# Changing a minibinder against a Rhodoligotrophos GST domain protein

A phenylalanine sat at the centre of the target site, on a helix that also carried a tryptophan and several alanines, next to a second helix bearing a proline and a tyrosine. The target was a glutathione S-transferase N-terminal domain-containing protein from Rhodoligotrophos, and the binder was a 76-residue miniprotein. All structures and outcomes here were computed, and none was measured in an assay.

Target sequence, possibly one domain of the protein: MTIVLYELAGAKDERFSPYCWRVRFALAHKGLSYETRGLAFTEIPRAVGAPHRTVPIIDDDGVILSDSWTIADHLDRTYPERPLFGPDGREKAAYKFIEAWTNQMLTPAMVPLLVFDIYGRIKEKDKAYFRETREKRVGPLEQAANDADAKVAALPKLLAPFHYALEQRPWLGGEAPDYADYILAGTLQWARIVSPVQLIAPEDPLTEWFERCLDLFDGSARAMPAARAA

Starting binder: SGFSLYEFAEALARQALGPDNTDEDDLALIRRTVQAARDGDYDAVRRFFDKEADPDDPILKAFVDFYLKFMEENVQ

Computed backbone of the complex, before any changes:
């Protein structure tokens, strides 16, 4: 049977969630067919029901899971070929660190740069909810990207260990991409889809790597309509 | 092979001493710091960063604090 992915969708059906993109990359990595259901922010709590109140959510032949890490782990256990978490002795803790760092340090540094552009792309019924919840964290949405040059200039230091990793190997996963790549690629795809802002300099090692990520799996990530032109 | 937790320690130590640093004593210190991380001696890793990192680099400090807390909570 076909897997169903529940994910966020914007007003023009932009599938922008960084956490859902991790699952999109993971499903493609496994060669699994799936269908998607695009949801507004305000539709998520009732789309599947408790306890599945955040996206991504999958329905894998009646196995319903939320949380991108939980989903990726399920995919490796259920479909063991082409491991997401590297079969060559790398411990799963490294992937958890990359997830934790991305979620707790990188993404929060990016949000002020992106949040007003996201506001412009979400569905009308989400706008009051989005403004109310996000302004608690970033202040007025229209001012969140003030001092953008300084905020962008801070990103290379947050990304420096990934620069070092890509000097050593073509993918974070080694000779081929794996879930470490998909965590970071999903975050950069989010920014690409919602904002024209160039967060990474053209000469940055991550620029060439991200271009390769966009072309994975027959260019499926590149094909997603995006604010920043490919 | 893929990216490892101990490669994070190496990348951070290189940030502290200068990422383009080729001084053999500094490179040896980086290797000892990475070995301390592998051995679970996170006090030794923290002492390295307390001594060698620019105290006015808040991003490196935040990264180091996050890395060590993660290692202490998730890796024996």
């Amino acid at each position: 049977m076909t897997i169903v992915l529940y994910e966020l969708a914007g007003a023009k059906d932009e599938r922008f969630s960084p956490y859902c993109w991790r699952v999109r990359f993971a499903l493609a990595h496994k060669g699994l067919s799936y269908e998607t259901r695009g949801l507004a922010f305000t539709e998520i709590p009732r789309a599947v029901g408790a306890p599945h109140r955040t996206v991504p959510i999958i329905d894998d032949d009646g196995v319903i899971l939320s949380d991108s890490w939980t989903i990726a782990d399920h995919l490796d256990r259920t479909y063991p070929e082409r491991p997401l978490f590297g079969p060559d002795g790398r411990e799963k803790a490294a992937y958890k660190f990359i997830e934790a760092w991305t979620n707790q340090m990188l993404t929060p540094a990016m949000v002020p740069l992106l949040v007003f552009d996201i506001y412009g792309r979400i569905k009308e019924k989400d706008k009051a909810y989005f403004r109310e919840t996000r302004e608690k964290r970033v202040g007025p949405l229209e001012q969140a990207a003030n001092d953008a040059d300084a905020k962008v200039a801070a990103l290379p230091k947050l990304l420096a260990p990934f620069h070092y990793a890509l000097e050593q190997r073509p993918w974070l996963g080694g000779e081929a991409p794996d879930y470490a790549d998909y965590i970071l690629a999903g975050t950069l795809q989010w920014a690409r889809i919602v904002s024209p802002v160039q967060l990474i300099a053209p000469e940055d090692p991550l620029t060439e790597w991200f271009e390769r990520c966009l072309d994975l799996f027959d260019g499926s990530a590149r094909a997603m309509p995006a604010a920043r032109a490919a | 092979s893929g990216f490892s937790l101990y490669e994070f320690a190496e990348a951070l130590a290189r940030q502290a001493l200068g990422p383009d640093n080729t001084d053999e004593d500094d490179l040896a210190l980086i290797r000892r710091t990475v070995q301390a991380a592998r051995d679970g001696d996170y006090d030794a890793v923290r002492r390295f960063f307390d001594k060698e990192a620019d105290p006015d680099d808040p991003i490196l400090k935040a990264f180091v604090d996050f890395y060590l807390k993660f290692m202490e909570e998730n890796v024996q």

The binder faced the site with its opening loop and helices 1 and 4. Residues numbered 90 and above belong to the target here, and lower numbers to the binder. Each step was made on, and compared with, the parent sequence, meaning the best design up to that point.

## Step 1: Position 14

The binder was modified with isoleucine in place of Arg14, and its predicted affinity fell. Both side chains lay against the target's Tyr164 from helix 1, while elsewhere the binder's Ile59 lost touch with Ala154. Arginine's long, flexible chain may have covered the tyrosine ring better than a short, branched one could. The parent sequence stayed.

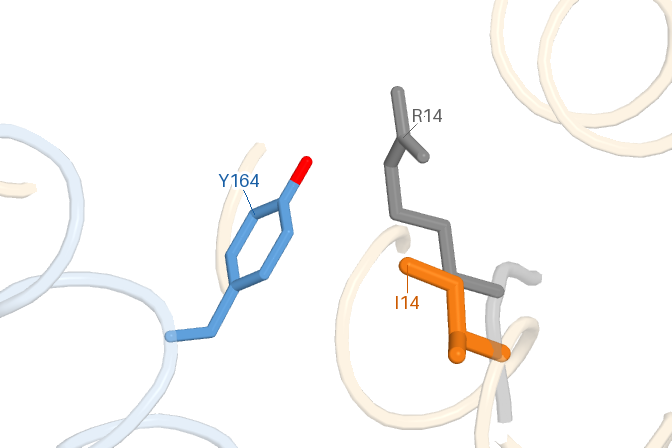
Isoleucine in place of Arg14 beside Tyr164, with the old side chain gray, the new one orange and the target's residues blue. Each close-up shows one of several predicted models, with close polar atoms joined by dashes; the text follows the consensus of the predictions, so the two can differ.

## Step 2: Positions 10 and 11

With isoleucine in place of Glu10 and aspartate in place of Ala11, the complex was predicted to form far less readily. The variant could not be placed reliably on the target and was dropped. Glu10 had hydrogen-bonded to the target's Tyr164 and rested against it, while Ala11 had fitted against Pro161 and Tyr164. Isoleucine's side chain cannot hydrogen-bond, and aspartate brought a charge to a largely nonpolar spot, so either could have been responsible.

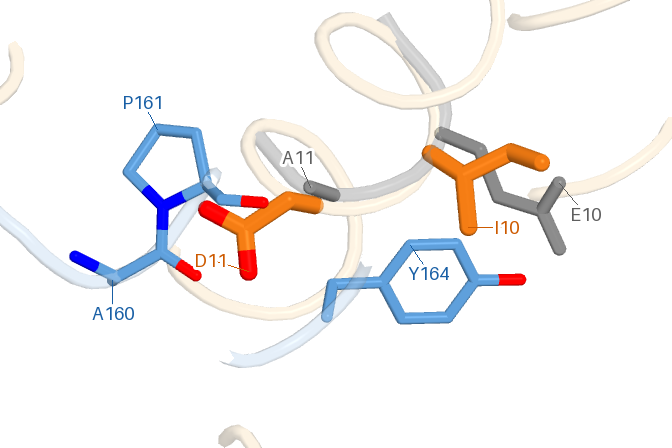
Isoleucine in place of Glu10 and aspartate in place of Ala11, with the target's Ala160, Pro161 and Tyr164.

## Step 3: Position 4

Methionine in place of Ser4 was examined next, and it diminished predicted binding. The serine, in the opening loop, had only grazed the target's Ala94, whereas methionine reached Arg90. The added contact did not explain the decline, though the loop may have preferred a small, polar residue. The change was not kept.

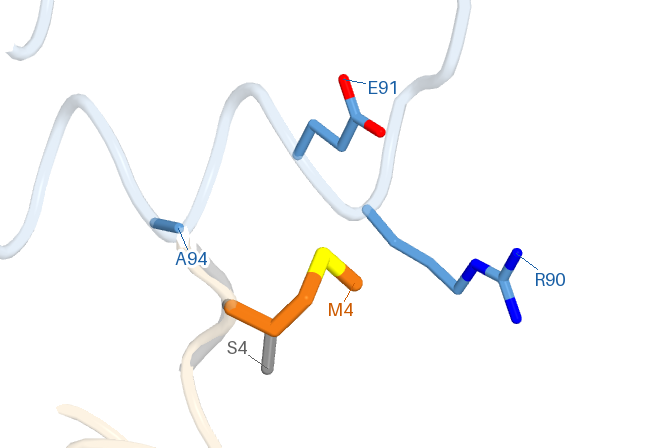
Methionine in place of Ser4, with the target's Arg90, Glu91 and Ala94.

## Step 4: Positions 8 and 59

Tyrosine in place of Phe8, together with tryptophan in place of Ile59, amounted to an upgrade in predicted binding. On helix 1, Tyr8 kept the old ring's contacts with the target's Phe97 and Pro161, and exchanged Ile98 and Phe162 for Tyr164. On helix 4, Trp59 still met Lys157 and Leu158 but no longer Ala154.

The binder's Phe3 also gained Ala94 and its Phe70 gained Ala100, while Glu10 let go of Tyr164 and Ala11 of Pro161. Larger aromatic side chains may have filled the interface better, but neither change could be credited alone. Both entered the parent sequence.

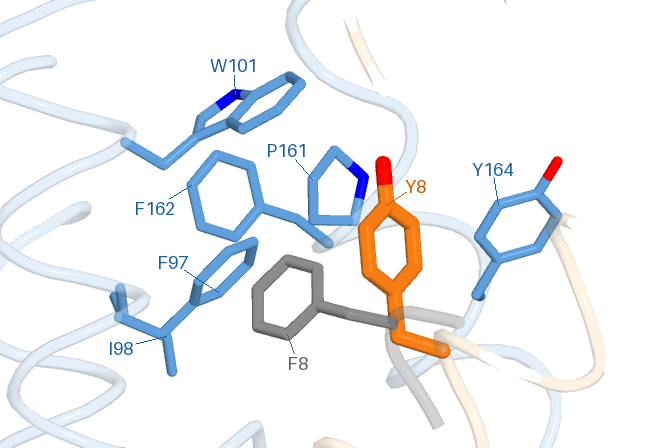
Tyrosine in place of Phe8, with the target's Phe97, Ile98, Trp101, Pro161, Phe162 and Tyr164.

## Step 5: Positions 2 and 8

Computed for alanine in place of Gly2 with lysine in place of Tyr8 was much weaker binding. No dependable arrangement of the complex emerged, and the pair was discarded. Gly2 had skimmed the target's loop at Arg169 and Leu172 to Gly174, and Tyr8 had lain against Phe97, Pro161 and Tyr164. A charge among those rings was a likely cause, although losing glycine's flexibility could also have mattered.

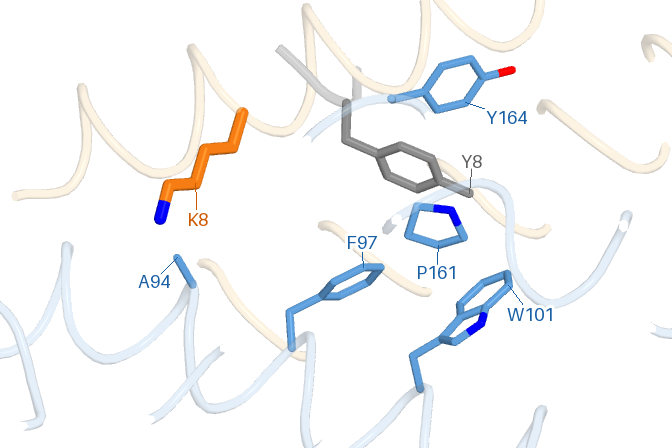
Lysine in place of Tyr8, laid onto the earlier design's pose, with the target's Phe97, Trp101, Pro161 and Tyr164.

## Step 6: Positions 2 and 66

The binder received tyrosine in place of Gly2 and glutamine in place of Phe66, and its modelled affinity dropped. Tyr2 reached the target's Arg90 and Gly173. On helix 4, Phe66 had spread across Phe97, Ala100, Trp101, Gln104 and Met105. Glutamine lost Ala100 and formed a hydrogen bond to Gln104, which may have been poor compensation for a broad nonpolar ring. The two effects could not be separated, and neither change was kept.

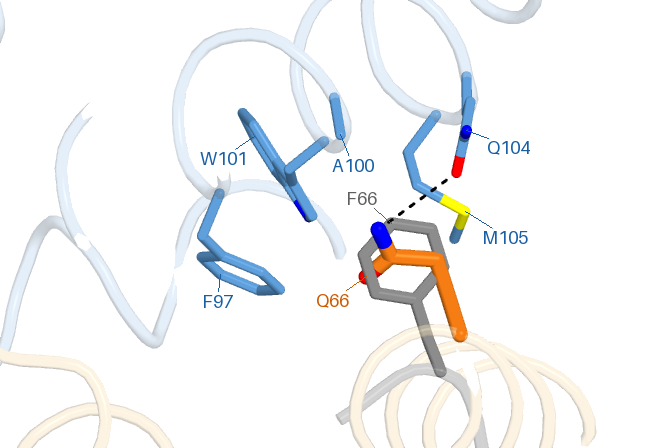
Glutamine in place of Phe66, with the target's Phe97, Ala100, Trp101, Gln104 and Met105.

## Step 7: Positions 5 and 7

Upon introducing phenylalanine in place of Leu5 and lysine in place of Glu7, the complex formed far less readily in the prediction. Its geometry was too uncertain to read, and the parent sequence stood. Leu5 had nestled against the target's Ala93, Ala94 and Phe97, and Glu7 had made a salt bridge with Arg169. Lysine would be expected to repel that arginine, and the new ring may have crowded the alanines.

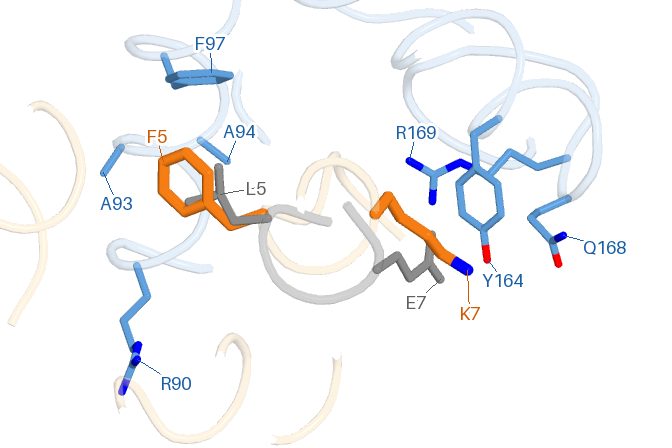
Phenylalanine in place of Leu5 and lysine in place of Glu7, with the target's Ala93, Ala94, Phe97 and Arg169.

## Step 8: Positions 15 and 66

Here tryptophan was examined in place of both Gln15 and Phe66, and predicted binding was greatly diminished. Gln15 had only brushed the target's Tyr164, and Trp15 found no lasting partner. Trp66 kept Phe97, Ala100, Trp101 and Met105 and hydrogen-bonded to Gln104, so the contacts gave little account of so large a loss. An exposed ring at 15 or an oversized one at 66 could have contributed. Both were dropped.

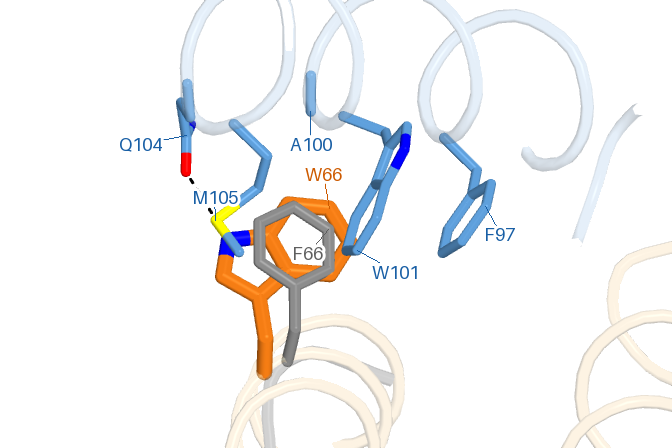
Tryptophan in place of Phe66, with the target's Phe97, Ala100, Trp101, Gln104 and Met105.

## Step 9: Position 5

Phenylalanine in place of Leu5, this time alone, was a large downgrade to predicted binding. The ring met the same target residues as leucine had: Ala93, Ala94 and Phe97. However, the binder's Phe3 lost Ala94 and Tyr8 lost Tyr164, which Glu10 and Arg14 now touched, suggesting that the extra bulk had shifted helix 1. Since this change was so costly by itself, step 7 could not establish the value of the salt bridge. Leucine stayed.

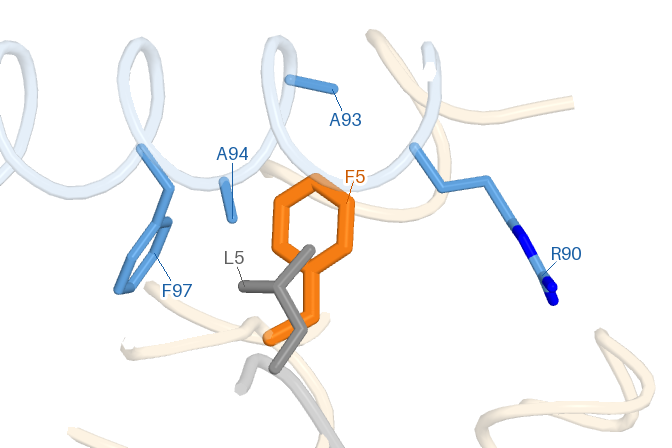
Phenylalanine in place of Leu5, with the target's Arg90, Ala93, Ala94 and Phe97.

## Step 10: Position 38

Weaker binding was computed for asparagine in place of Arg38. Neither residue, on helix 2, made consistent contact with the target. At the interface, the binder's Phe3 exchanged Ala94 for Phe162, Glu7 gained Tyr164 and Ala165, and Tyr8 lost Tyr164. These shifts offered no clear explanation, though asparagine favors helices less than arginine does and may have unsettled the fold. Arginine was retained.

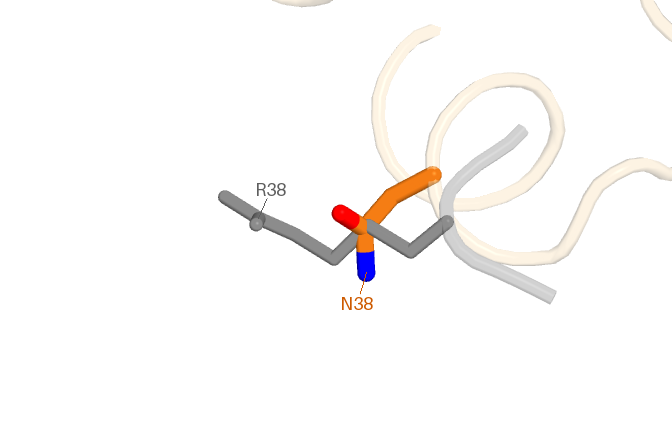
Asparagine in place of Arg38, with no target residue close enough to be drawn.

## Step 11: Positions 3 and 66

The binder was altered with methionine in place of Phe3 and tyrosine in place of Phe66, and its predicted affinity fell steeply. No trustworthy complex was found, and the variant was set aside. Phe3 had lodged among the target's Ala94, Phe97, Ile98, Pro161 and Ala165, with a backbone-to-backbone hydrogen bond to Leu172. Methionine may have filled that hollow poorly, or the hydroxyl of Tyr66 may have lacked room near Trp101 and Met105.

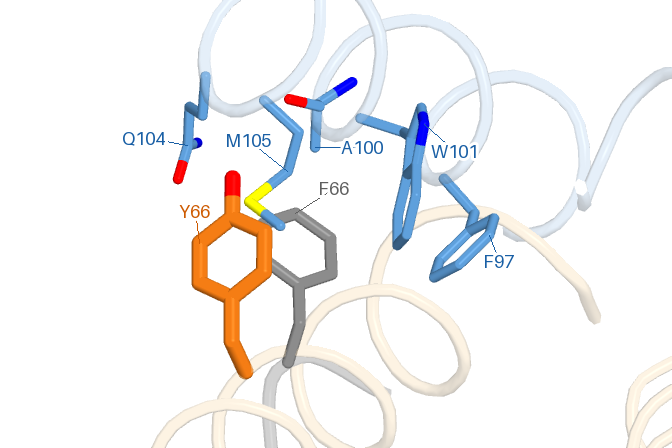
Tyrosine in place of Phe66, laid onto the earlier design's pose, with the target's Phe97, Ala100, Trp101, Gln104 and Met105.

## Step 12: Position 66

With valine in place of Phe66, the modelled complex formed much less readily. Valine reached only the target's Met105, giving up Phe97, Ala100, Trp101 and Gln104, and the binder's Phe70 lost Ala100 as well. As a lone change, this suggested that being hydrophobic was not enough here and that the ring's reach and shape mattered. Phe66 remained.

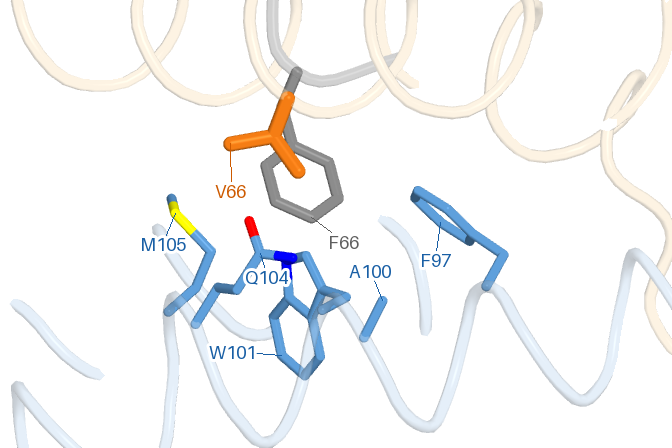
Valine in place of Phe66, with the target's Phe97, Ala100, Trp101, Gln104 and Met105.

## Step 13: Position 63

Asparagine in place of Phe63 was examined, and it enhanced predicted binding. In the parent sequence, this helix 4 ring had leaned on the target's Trp101, Met105 and Lys157. The smaller amide instead hydrogen-bonded to Trp101 and to the backbone of Leu158, probably satisfying polar groups that a phenyl ring could only cover. Phe3, Glu7 and Tyr8 shifted contacts just as in step 10, so those shifts were an unlikely source of the gain. Asn63 joined the parent sequence.

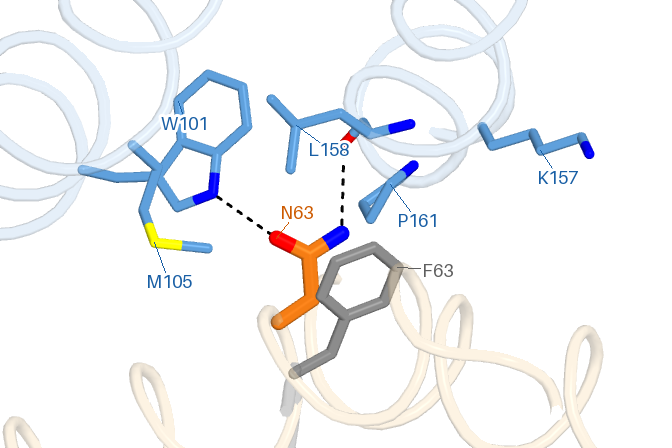
Asparagine in place of Phe63, with the target's Trp101, Met105, Lys157, Leu158 and Pro161.

## Step 14: Position 8

Serine in place of Tyr8 was a downgrade to predicted binding. In the new parent sequence, Tyr8 had lain against the target's Phe97, Pro161 and Phe162 and hydrogen-bonded to Trp101. Serine kept only Phe97. The binder's Asn63 also lost its bonds to Trp101 and Leu158, turning to the backbone of Lys157. The tyrosine thus appeared both to fill space and to support the neighboring hydrogen bonds, and it stayed.

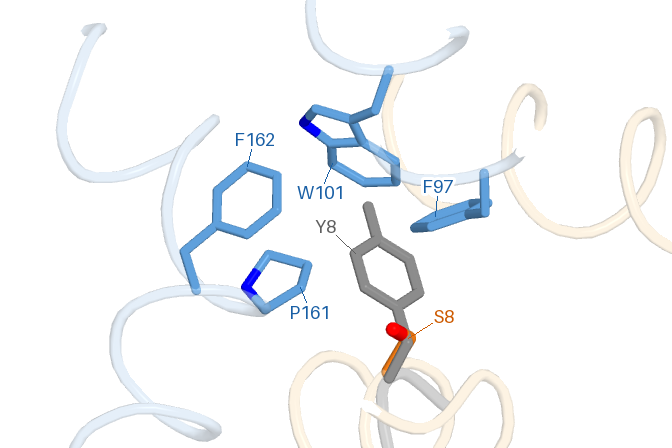
Serine in place of Tyr8, with the target's Phe97, Trp101, Pro161 and Phe162.

## Step 15: Position 1

Essentially unaltered binding was computed for alanine in place of Ser1. Both residues hydrogen-bonded to the target's Arg169 through their backbone, which probably made the side chain unimportant. The parent sequence kept its serine.

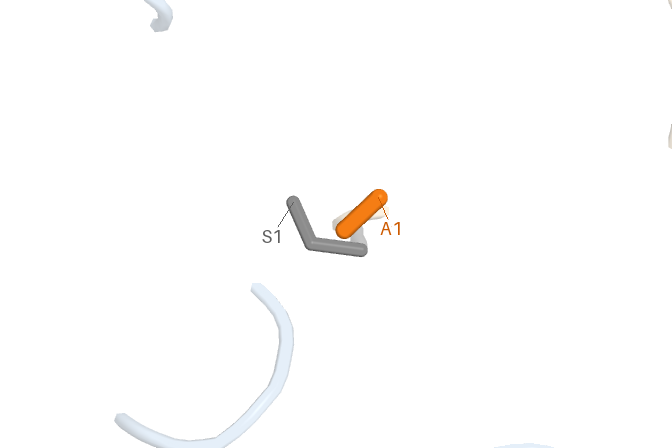
Alanine in place of Ser1, with no target residue close enough to be drawn.

## The resulting design

The best design came from step 13 and carried tyrosine in place of Phe8, tryptophan in place of Ile59 and asparagine in place of Phe63. It was predicted to bind far better than the starting binder, and its interface was modelled with confidence.

Final binder: SGFSLYEYAEALARQALGPDNTDEDDLALIRRTVQAARDGDYDAVRRFFDKEADPDDPWLKANVDFYLKFMEENVQ

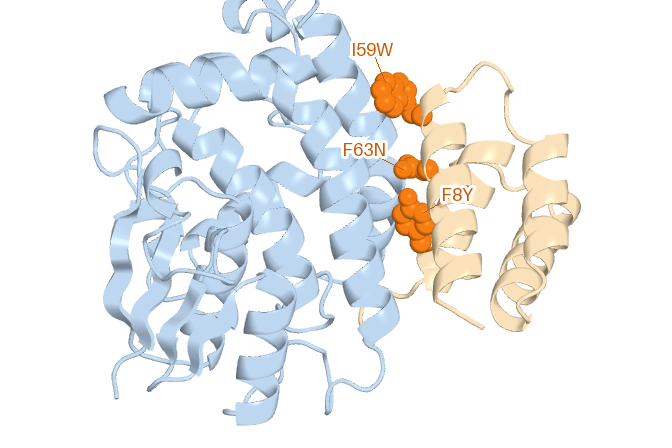
The whole final complex, with the target pale blue, the binder pale orange and the side chains that differ from the start as orange spheres.

## What the predictions favored

The predictions favored well-fitted nonpolar side chains around the target's Phe97. Single changes supported leucine at binder position 5, tyrosine at 8 and phenylalanine at 66. Phe3, Tyr67 and Phe70 completed that cluster, and Trp59 covered Ala154 and Lys157, though none of these was tested alone.

Polar groups were favored where they had partners, most clearly Asn63, which bonded to the target's Trp101 and Leu158 backbone, with Tyr8 also bonding to Trp101. At the rim, the best design kept Glu7 paired with Arg169, and Glu10, Ala11 and Arg14 against Tyr164.

The predictions argued against extra bulk at binder positions 4 and 5, small side chains at 8 and 66, isoleucine at 14 and asparagine at 38. Charges at 8 or 11 and a reversed charge at 7 also looked risky, though each appeared only alongside another change. Every variant that replaced Phe66 fared worse, even when it added a hydrogen bond.